Scientist: The target is a hypoxanthine phosphoribosyltransferase from Planctomycetota, a purine salvage enzyme. The site spans a helix and neighbouring strands and loops, and the binder is a nanobody.

Target sequence: MGSNHAASFRTIYTADQIQKRVSDLAADISRTLGGGDLLCLVVLRGGIFFGADLIRQLKGFDRIDIDFVRLASYAGIKSSGDVKIRGHLPPVAGCNVLVIEDLIDTGHTLTVLHQALLGVGAQSVRYAVLVNKPHRRRKEFKADFVAFDLKEDAYLVGYGMDYENNYRALTHIAAVDKK

Starting nanobody: QVQLVESGGGLVQAGGSLRLSCAASGRTSSIYAIGWFRQAQGKEREFVATILWESGRQYYTNSVKGRFTISRDDATNTVYLQMNSLKPEDTAIYYCAANSYLKRLGSNPRKLFIYWGQGTQVTVSS

Modelled complex:
């Protein structure tokens, strides 16, 4: 570890705040979407803890299935499209899908995912997001369920979110101090 | 790697019909689904219909069910959208979209790509 690098963190959401909010969100999702089958599609790696905590509290569905997706963006030569879904997309045809994501700021990646899921036959696609940064939105993507709206411009770590692939296992969410 | 060319757009009176075509070329063996999206002025691009390549199963947005039919011609790698009982609300630029997913290479996961055509204008006058 070649660290001259001392990260300092400011707590943004405590573990208790997260657990309370995730519980309330699960109740809201259950009331709004309940009945029938649900496919929960967790966006890895950042969504792993939010997804696990949220899904286990969903109620009122006949069946809850769980699968995963990884998203990547890159520049390339194409007729169109500038974001790609990495890995195997599970069978979503005919499914009611709940996408579970840790962070949304510009909304572009989720807009592309939305189009892809519908384009391969998903019956419906809804979004549960742990942290929304509405001030960074370039496109008018709207998540259906949001745990936290963050109004400051901060780099977040913890509860699945990382800095240089570190700090995902923190039980709280913190901002990396850039000043 | 996949090129899509739309045709068949134009001006039509309400109640009329149009047939859109989307010809796919390039690495078409990797195509998983081809479908149509549309974008009306001032609105977000929205899903219209798709056909899954292997199974032939069709999916439609609710507002077009019973009026639009998606089909494919295996011989020409062309997908059609037959639009009947057109309404002014159907006025939009219609985009063909292909979802490409390589399923025949081993067990390794492959990236899913979306390729778009240039769009064709459909205008429905009252």
């Amino acid at each position: 570890m070649g660290s001259n690098h001392a990260a300092s963190f400011r707590t943004i959401y405590t573990a208790d705040q997260i657990q309370k909010r995730v519980s309330d969100l699960a109740a809201d999702i259950s009331r709004t979407l309940g009945g029938g089958d649900l496919l929960c599609l967790v966006v890895l790696r950042g969504g792993i803890f939010f997804g696990a905590d949220l899904i286990r509290q969903l109620k009122g569905f006949d069946r809850i299935d769980i699968d995963f997706v990884r998203l990547a963006s890159y520049a390339g030569i194409k007729s169109s499209g500038d974001v790609k879904i990495r890995g195997h997309l599970p069978p979503v045809a005919g499914c009611n899908v709940l996408v579970i994501e840790d962070l949304i700021d510009t909304g572009h990646t989720l807009t592309v995912l939305h189009q892809a899921l519908l384009g391969v036959g998903a019956q419906s696609v809804r979004y549960a997001v742990l942290v929304n940064k509405p001030h960074r939105r370039r496109k008018e993507f709207k998540a259906d369920f949001v745990a936290f709206d963050l109004k400051e411009d901060a780099y977040l770590v913890g509860y699945g979110m990382d800095y240089e692939n570190n700090y995902r296992a923190l039980t709280h969410i913190a901002a990396v101090d850039k000043k | 790697q996949v090129q899509l060319v739309e045709s068949g757009g134009g001006l039509v009176q309400a109640g009329g019909s149009l047939r859109l075509s989307c010809a796919a070329s390039g690495r078409t063996s990797s195509i998983y689904a081809i479908g149509w999206f549309r974008q009306a002025q001032g609105k977000e691009r929205e899903f219209v219909a798709t056909i899954l390549w292997e199974s032939g199963r069709q999916y439609y947005t609710n507002s077009v069910k019973g009026r639009f039919t998606i089909s494919r011609d295996d011989a020409t790698n062309t997908v059609y959208l037959q639009m009947n009982s057109l309404k002014p609300e159907d006025t939009a630029i219609y985009y063909c979209a292909a979802n490409s997913y390589l399923k025949r290479l081993g067990s390794n996961p492959r990236k899913l790509f979306i390729y778009w055509g240039q769009g064709t204008q459909v205008t429905v006058s009252s």

How do they meet?

Colleague: Every structure and binding outcome here is computed, not measured. Numbering runs sequentially along each chain. The binder's Tyr32, Ala33, Leu52 and Asn99 gather around target Val120, while its Thr50 hydrogen-bonds to the backbone of target Gly119. Framework Phe37 and Phe47 rest on target Gln115 and Leu118.

Scientist: What do Asn99Tyr and Ile114Val do to the binder's affinity?

Colleague: They raise predicted affinity greatly, making this the current lead. In CDR3, Asn99 meets only target Val120, whereas Tyr99 also covers Ala116 and Gly119. Ile114 lies against target Gln115 and Ala116; Val114 just grazes Val83. The ring plausibly covers the helix better, but the pose shifts and neither mutation is tested alone.

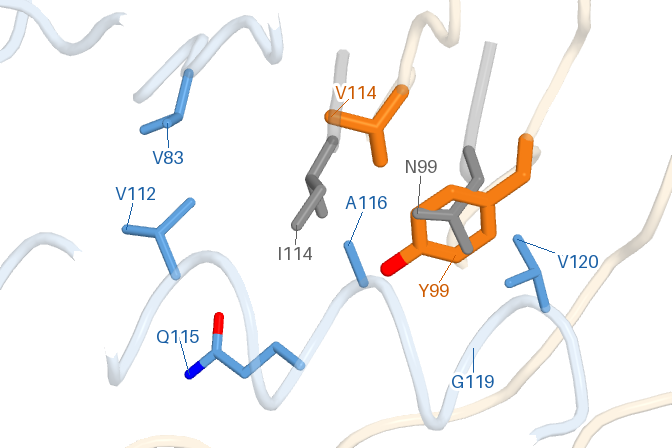
Asn99Tyr and Ile114Val, old side chains gray and new ones orange, with target residues including Ala116, Gly119 and Val120 in blue. Dashes in these pictures mark polar contacts in a single prediction; only those that persist from model to model count as bonds in the text.

Scientist: Is the Tyr32Ile, Tyr99Arg variant worse at binding than the current lead?

Colleague: Yes, it is predicted to be far worse. In the lead, both tyrosines touch target Val120. The variant has no reliable pose, so I can only infer that this nonpolar patch prefers rings to a smaller or charged side chain.

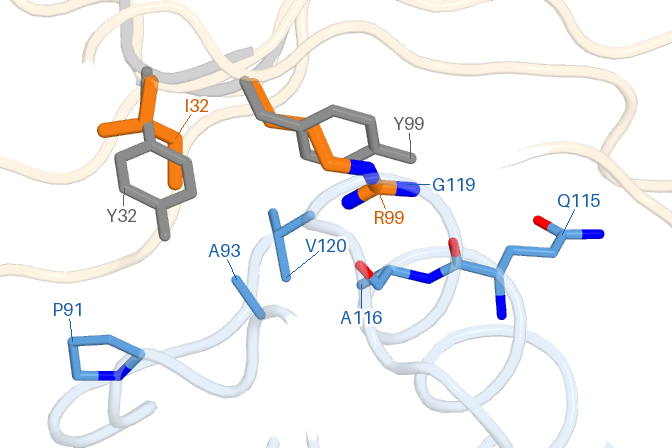
Tyr32Ile and Tyr99Arg laid onto the earlier pose, near target Pro91, Ala116 and Val120.

Scientist: Can you tell me whether Tyr32Val with Leu112Ile improves affinity?

Colleague: No, predicted affinity drops. In CDR1, Val32 scarcely reaches target Val120, where tyrosine sits snugly. In CDR3, Ile112 keeps leucine's contact with target Leu89 but loses Val120. Thinner packing around that valine is a likely cause.

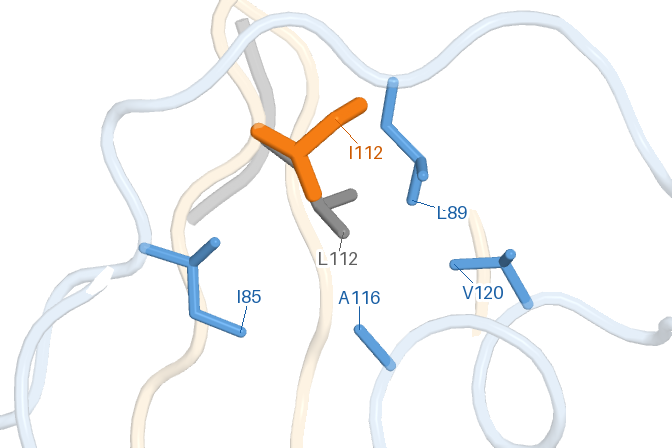
Leu112Ile with target Ile85, Leu89, Ala116 and Val120.

Scientist: What do Arg110Ser and Lys111Arg do to affinity?

Colleague: Nothing meaningful in the predictions, so the lead stays. In CDR3, Arg110 has a salt bridge to target Asp67, a backbone hydrogen bond with Leu89 and contact with Pro90; serine only brushes Ile85 and Gly87. Lys111 grazes target Gly87, while Arg111 sits near the similarly charged Lys84. The contacts don't explain why this costs nothing.

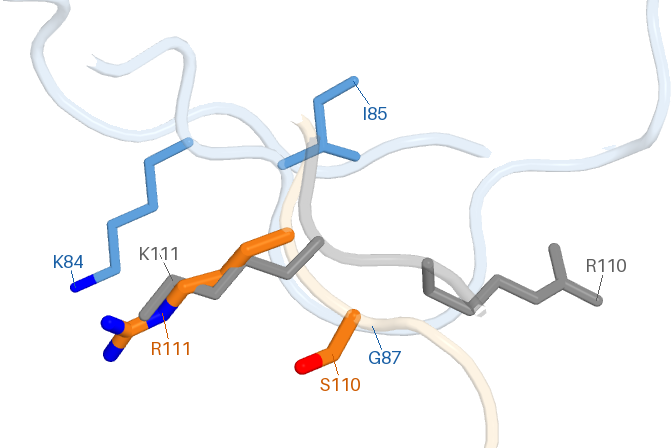
Arg110Ser and Lys111Arg near target Lys84, Ile85 and Gly87, with the old binder laid onto the new pose.

Scientist: Does Ala33Ser with Lys111Gln bind worse than the current lead?

Colleague: No, it is predicted to bind better, and both mutations carry forward. Ala33 hardly meets target Gly119, but Ser33 hydrogen-bonds to its backbone. Binder position 111 skims target Gly87 either way. Framework Glu44 also gains a bond to the backbone of target Glu140, and binder Leu52 regains contact with Val120. A small hydroxyl suits exposed backbone, though the trial doesn't isolate it.

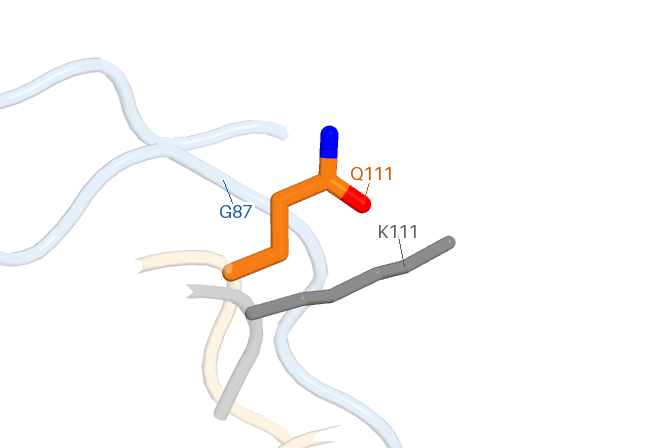
Lys111Gln beside target Gly87.

Scientist: Do Thr50Tyr and Leu112Trp improve affinity?

Colleague: No, computed affinity falls sharply. In the lead, Thr50 of CDR2 bonds to target Gly119, and Leu112 nestles against target Leu89 and Val120. No dependable pose emerges for the variant; two large rings may simply not fit.

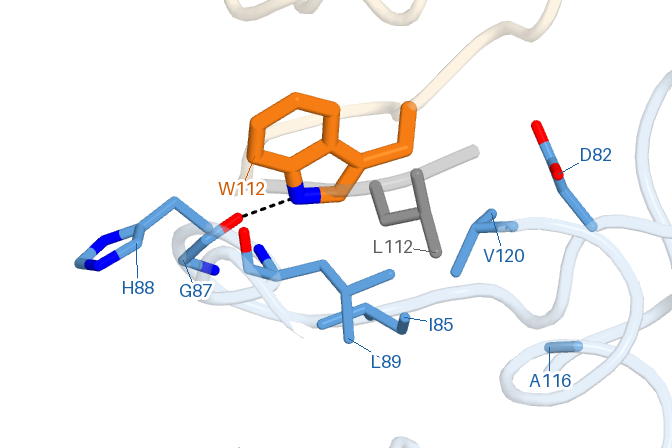
Leu112Trp with target Ile85, Leu89 and Val120.

Scientist: What happens to affinity with Leu52Glu and Phe113Tyr?

Colleague: It is predicted to fall. Leu52 in CDR2 presses on target Val120, while glutamate only skirts it and Ala93. Phe113 in CDR3 lies against target Lys84, which tyrosine hardly reaches. A charge beside nonpolar residues may be unfavourable, though either mutation could be responsible.

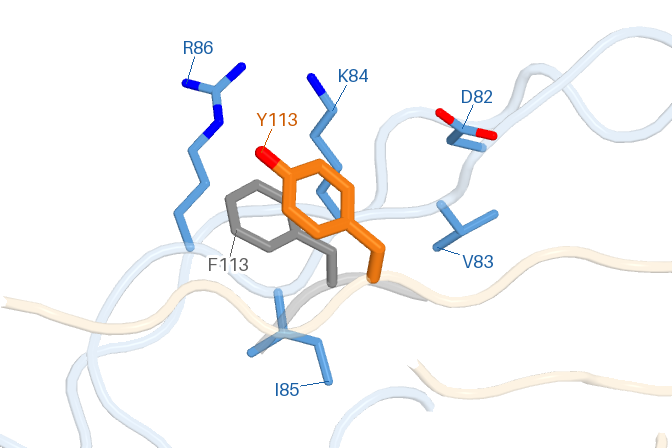
Phe113Tyr with the target stretch from Asp82 to Arg86.

Scientist: Is the Tyr99Ile, Arg110Ser variant a weaker binder than the current lead?

Colleague: Yes, as modelled. Ile99 still covers target Ala116, Gly119 and Val120, but lacks the hydrogen bond Tyr99 makes to the Gln115 backbone. Arg110 only skims the target in this lead, while Ser110 forms a backbone bond with target Ile85. The pose shifts, and binder Glu44 leaves target Lys139 and Glu140. Since Ser110 is tolerated in its earlier pairing, I suspect the missing tyrosine.

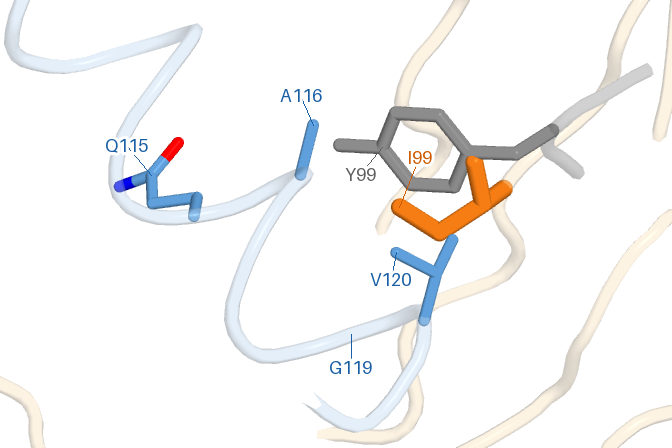
Tyr99Ile with target Gln115, Ala116, Gly119 and Val120.

Scientist: Can you say whether Ser33Ala with Phe113Trp improves affinity?

Colleague: No, expected affinity drops steeply, and the binder cannot be placed with confidence. Alanine lacks the hydroxyl of Ser33, which bonds to target Gly119, and tryptophan enlarges the ring that meets target Lys84. Either could matter.

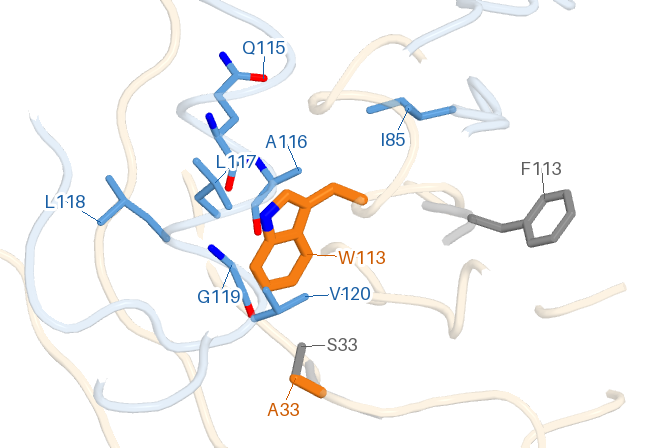
Ser33Ala and Phe113Trp laid onto the earlier pose, with target Ile85, Gly119 and Val120.

Scientist: What do Tyr32Phe and Leu52Trp do to affinity?

Colleague: They lower it greatly in the prediction. Both original side chains touch target Val120, and the variant has no trustworthy pose. Tryptophan may crowd that spot, although the lost tyrosine hydroxyl could also count.

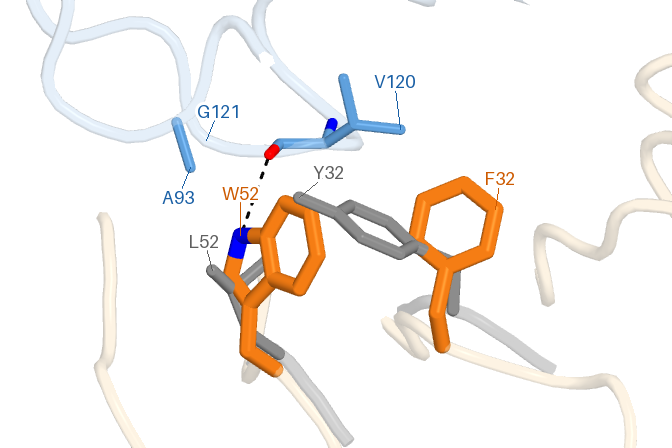
Tyr32Phe and Leu52Trp with target Ala93, Val120 and Gly121.

Scientist: Is Phe113Leu with Val114Glu worse than the current lead?

Colleague: Yes, modelled binding is far worse. Binder position 113 moves from target Lys84 to His88, while 114 has no stable contact before or after. The pose shifts: binder Tyr32 gains bonds to the target backbone, but Glu44 loses target Glu140 and Leu52 loses target Val120. The new bonds apparently don't compensate.

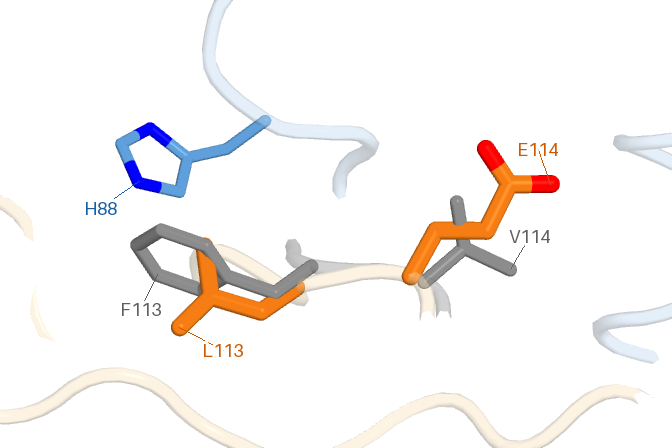
Phe113Leu and Val114Glu with target His88, the old binder laid onto the new pose.

Scientist: Do Leu112Gly and Phe113Tyr improve affinity?

Colleague: No, predicted affinity is much lower, with no reliable pose. Glycine removes the side chain touching target Leu89 and Val120 and may loosen CDR3. Tyrosine adds a hydroxyl to the ring beside target Lys84, and its share is unclear.

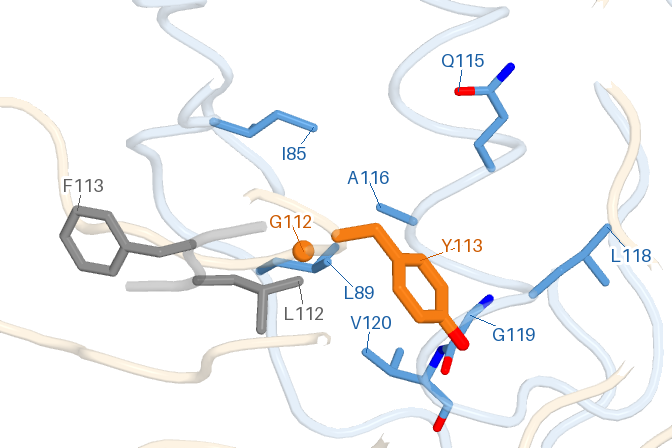
Leu112Gly and Phe113Tyr laid onto the earlier pose, near target Ile85, Leu89 and Val120.

Scientist: How do Tyr59Arg and Gln111Leu affect affinity?

Colleague: They lower computed affinity. Tyr59 in CDR2 lies over target Gly94 and Gly121, bonding to the Gly94 backbone; arginine bonds instead to the backbone of target Ala122 and Gln123. Leu111 trades glutamine's glancing touch on target Gly87 for packing against Arg86. A flat ring may suit those glycines better than a flexible, charged chain.

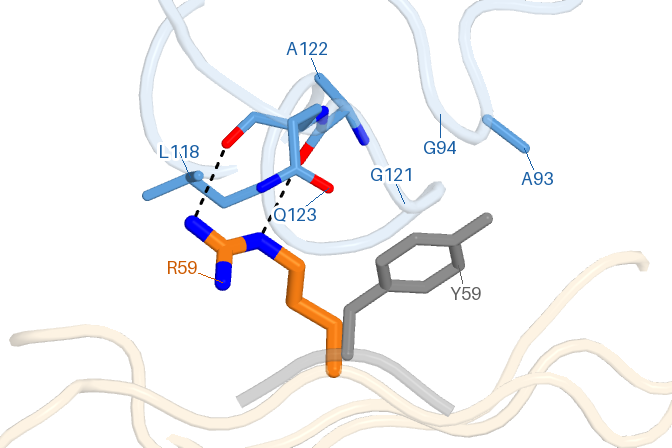
Tyr59Arg with target Gly94, Gly121, Ala122 and Gln123.

Scientist: Does the Phe113Lys, Tyr115Ser variant bind worse than the current lead?

Colleague: Yes, far worse by prediction. Lys113 abandons phenylalanine's contact with target Lys84, perhaps through charge repulsion, and only grazes His88. Binder position 115 has no lasting contact either way. The pose shifts, with the same gains at binder Tyr32 and losses at Glu44 and Leu52 as in the Phe113Leu variant, suggesting that Phe113 helps set the orientation.

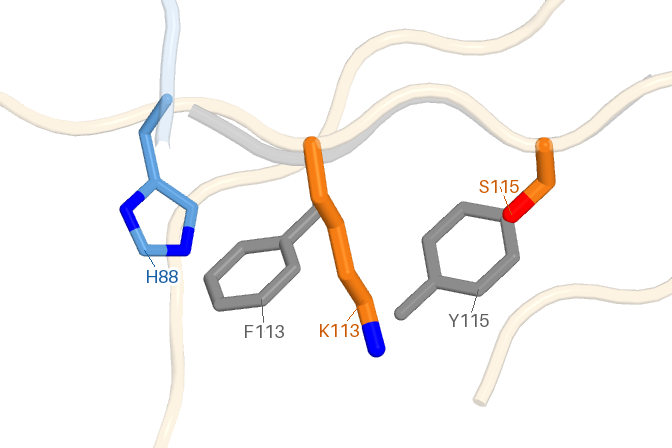
Phe113Lys and Tyr115Ser with target His88, the old binder laid onto the new pose.

Scientist: Can you tell me whether Ser33Leu with Tyr59Lys improves affinity?

Colleague: No, modelled affinity drops heavily, and the pose is too uncertain to read. Leucine puts bulk where serine bonds to target Gly119, and lysine removes the ring over target Gly94 and Gly121. Both plausibly spoil a close approach to the backbone.

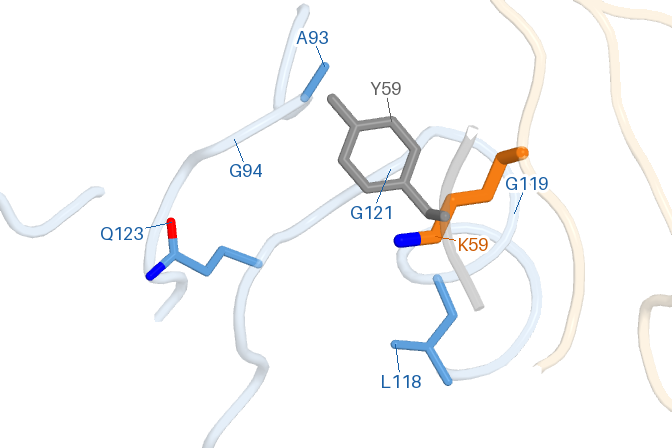
Tyr59Lys with target Ala93, Gly94 and Gly121.

Scientist: What do Thr50Ser and Arg104Gln do to affinity?

Colleague: They are predicted to lower it. Ser50 still touches target Gly119, but its hydrogen bond moves from that backbone to Leu118. Position 104 in CDR3 has no steady contact in either form. Threonine's methyl may help aim the hydroxyl, though an indirect effect of Arg104Gln remains possible.

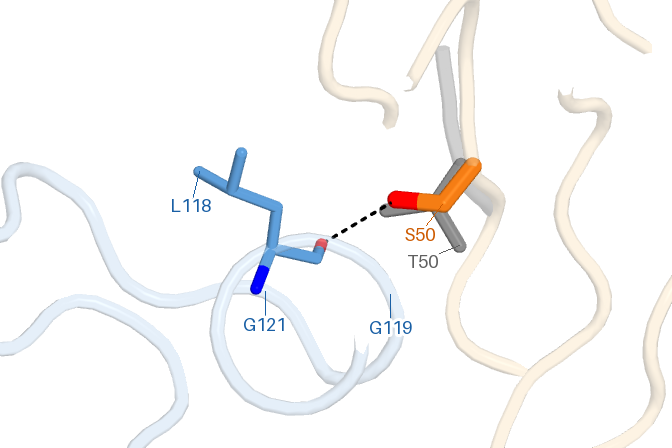
Thr50Ser with target Leu118, Gly119 and Gly121.

Scientist: Which design comes out best overall?

Colleague: The one carrying Ala33Ser, Asn99Tyr, Lys111Gln and Ile114Val. It is predicted to bind far better than the start, with a confidently modelled interface.

Final sequence: QVQLVESGGGLVQAGGSLRLSCAASGRTSSIYSIGWFRQAQGKEREFVATILWESGRQYYTNSVKGRFTISRDDATNTVYLQMNSLKPEDTAIYYCAAYSYLKRLGSNPRQLFVYWGQGTQVTVSS

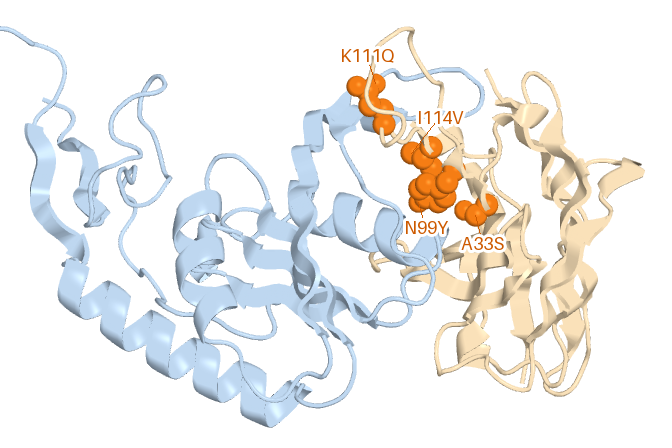
The final complex, target pale blue and binder pale orange, with side chains that differ from the start as orange spheres.

Scientist: So what does this target want from a binder?

Colleague: The predictions favor close coverage of the target helix from Gln115 to Val120. On the binder, that means tyrosine at 99, with Tyr32, Leu52 and Leu112 surrounding target Val120, and small hydroxyl side chains, Ser33 and Thr50, bonding to the target's Gly119 backbone. At the edges, they favor Tyr59 over the target's glycines and Phe113 against its Lys84, supported by framework Phe37, Glu44 and Phe47.

Binder positions 110 and 111 appear more tolerant. The predictions disfavor extra bulk at 33, 50, 52 or 112, charge at 52, 59 or 99, shrinking 32 or 112, and replacing Phe113. Because the mutations come in pairs, each single-position preference remains an inference.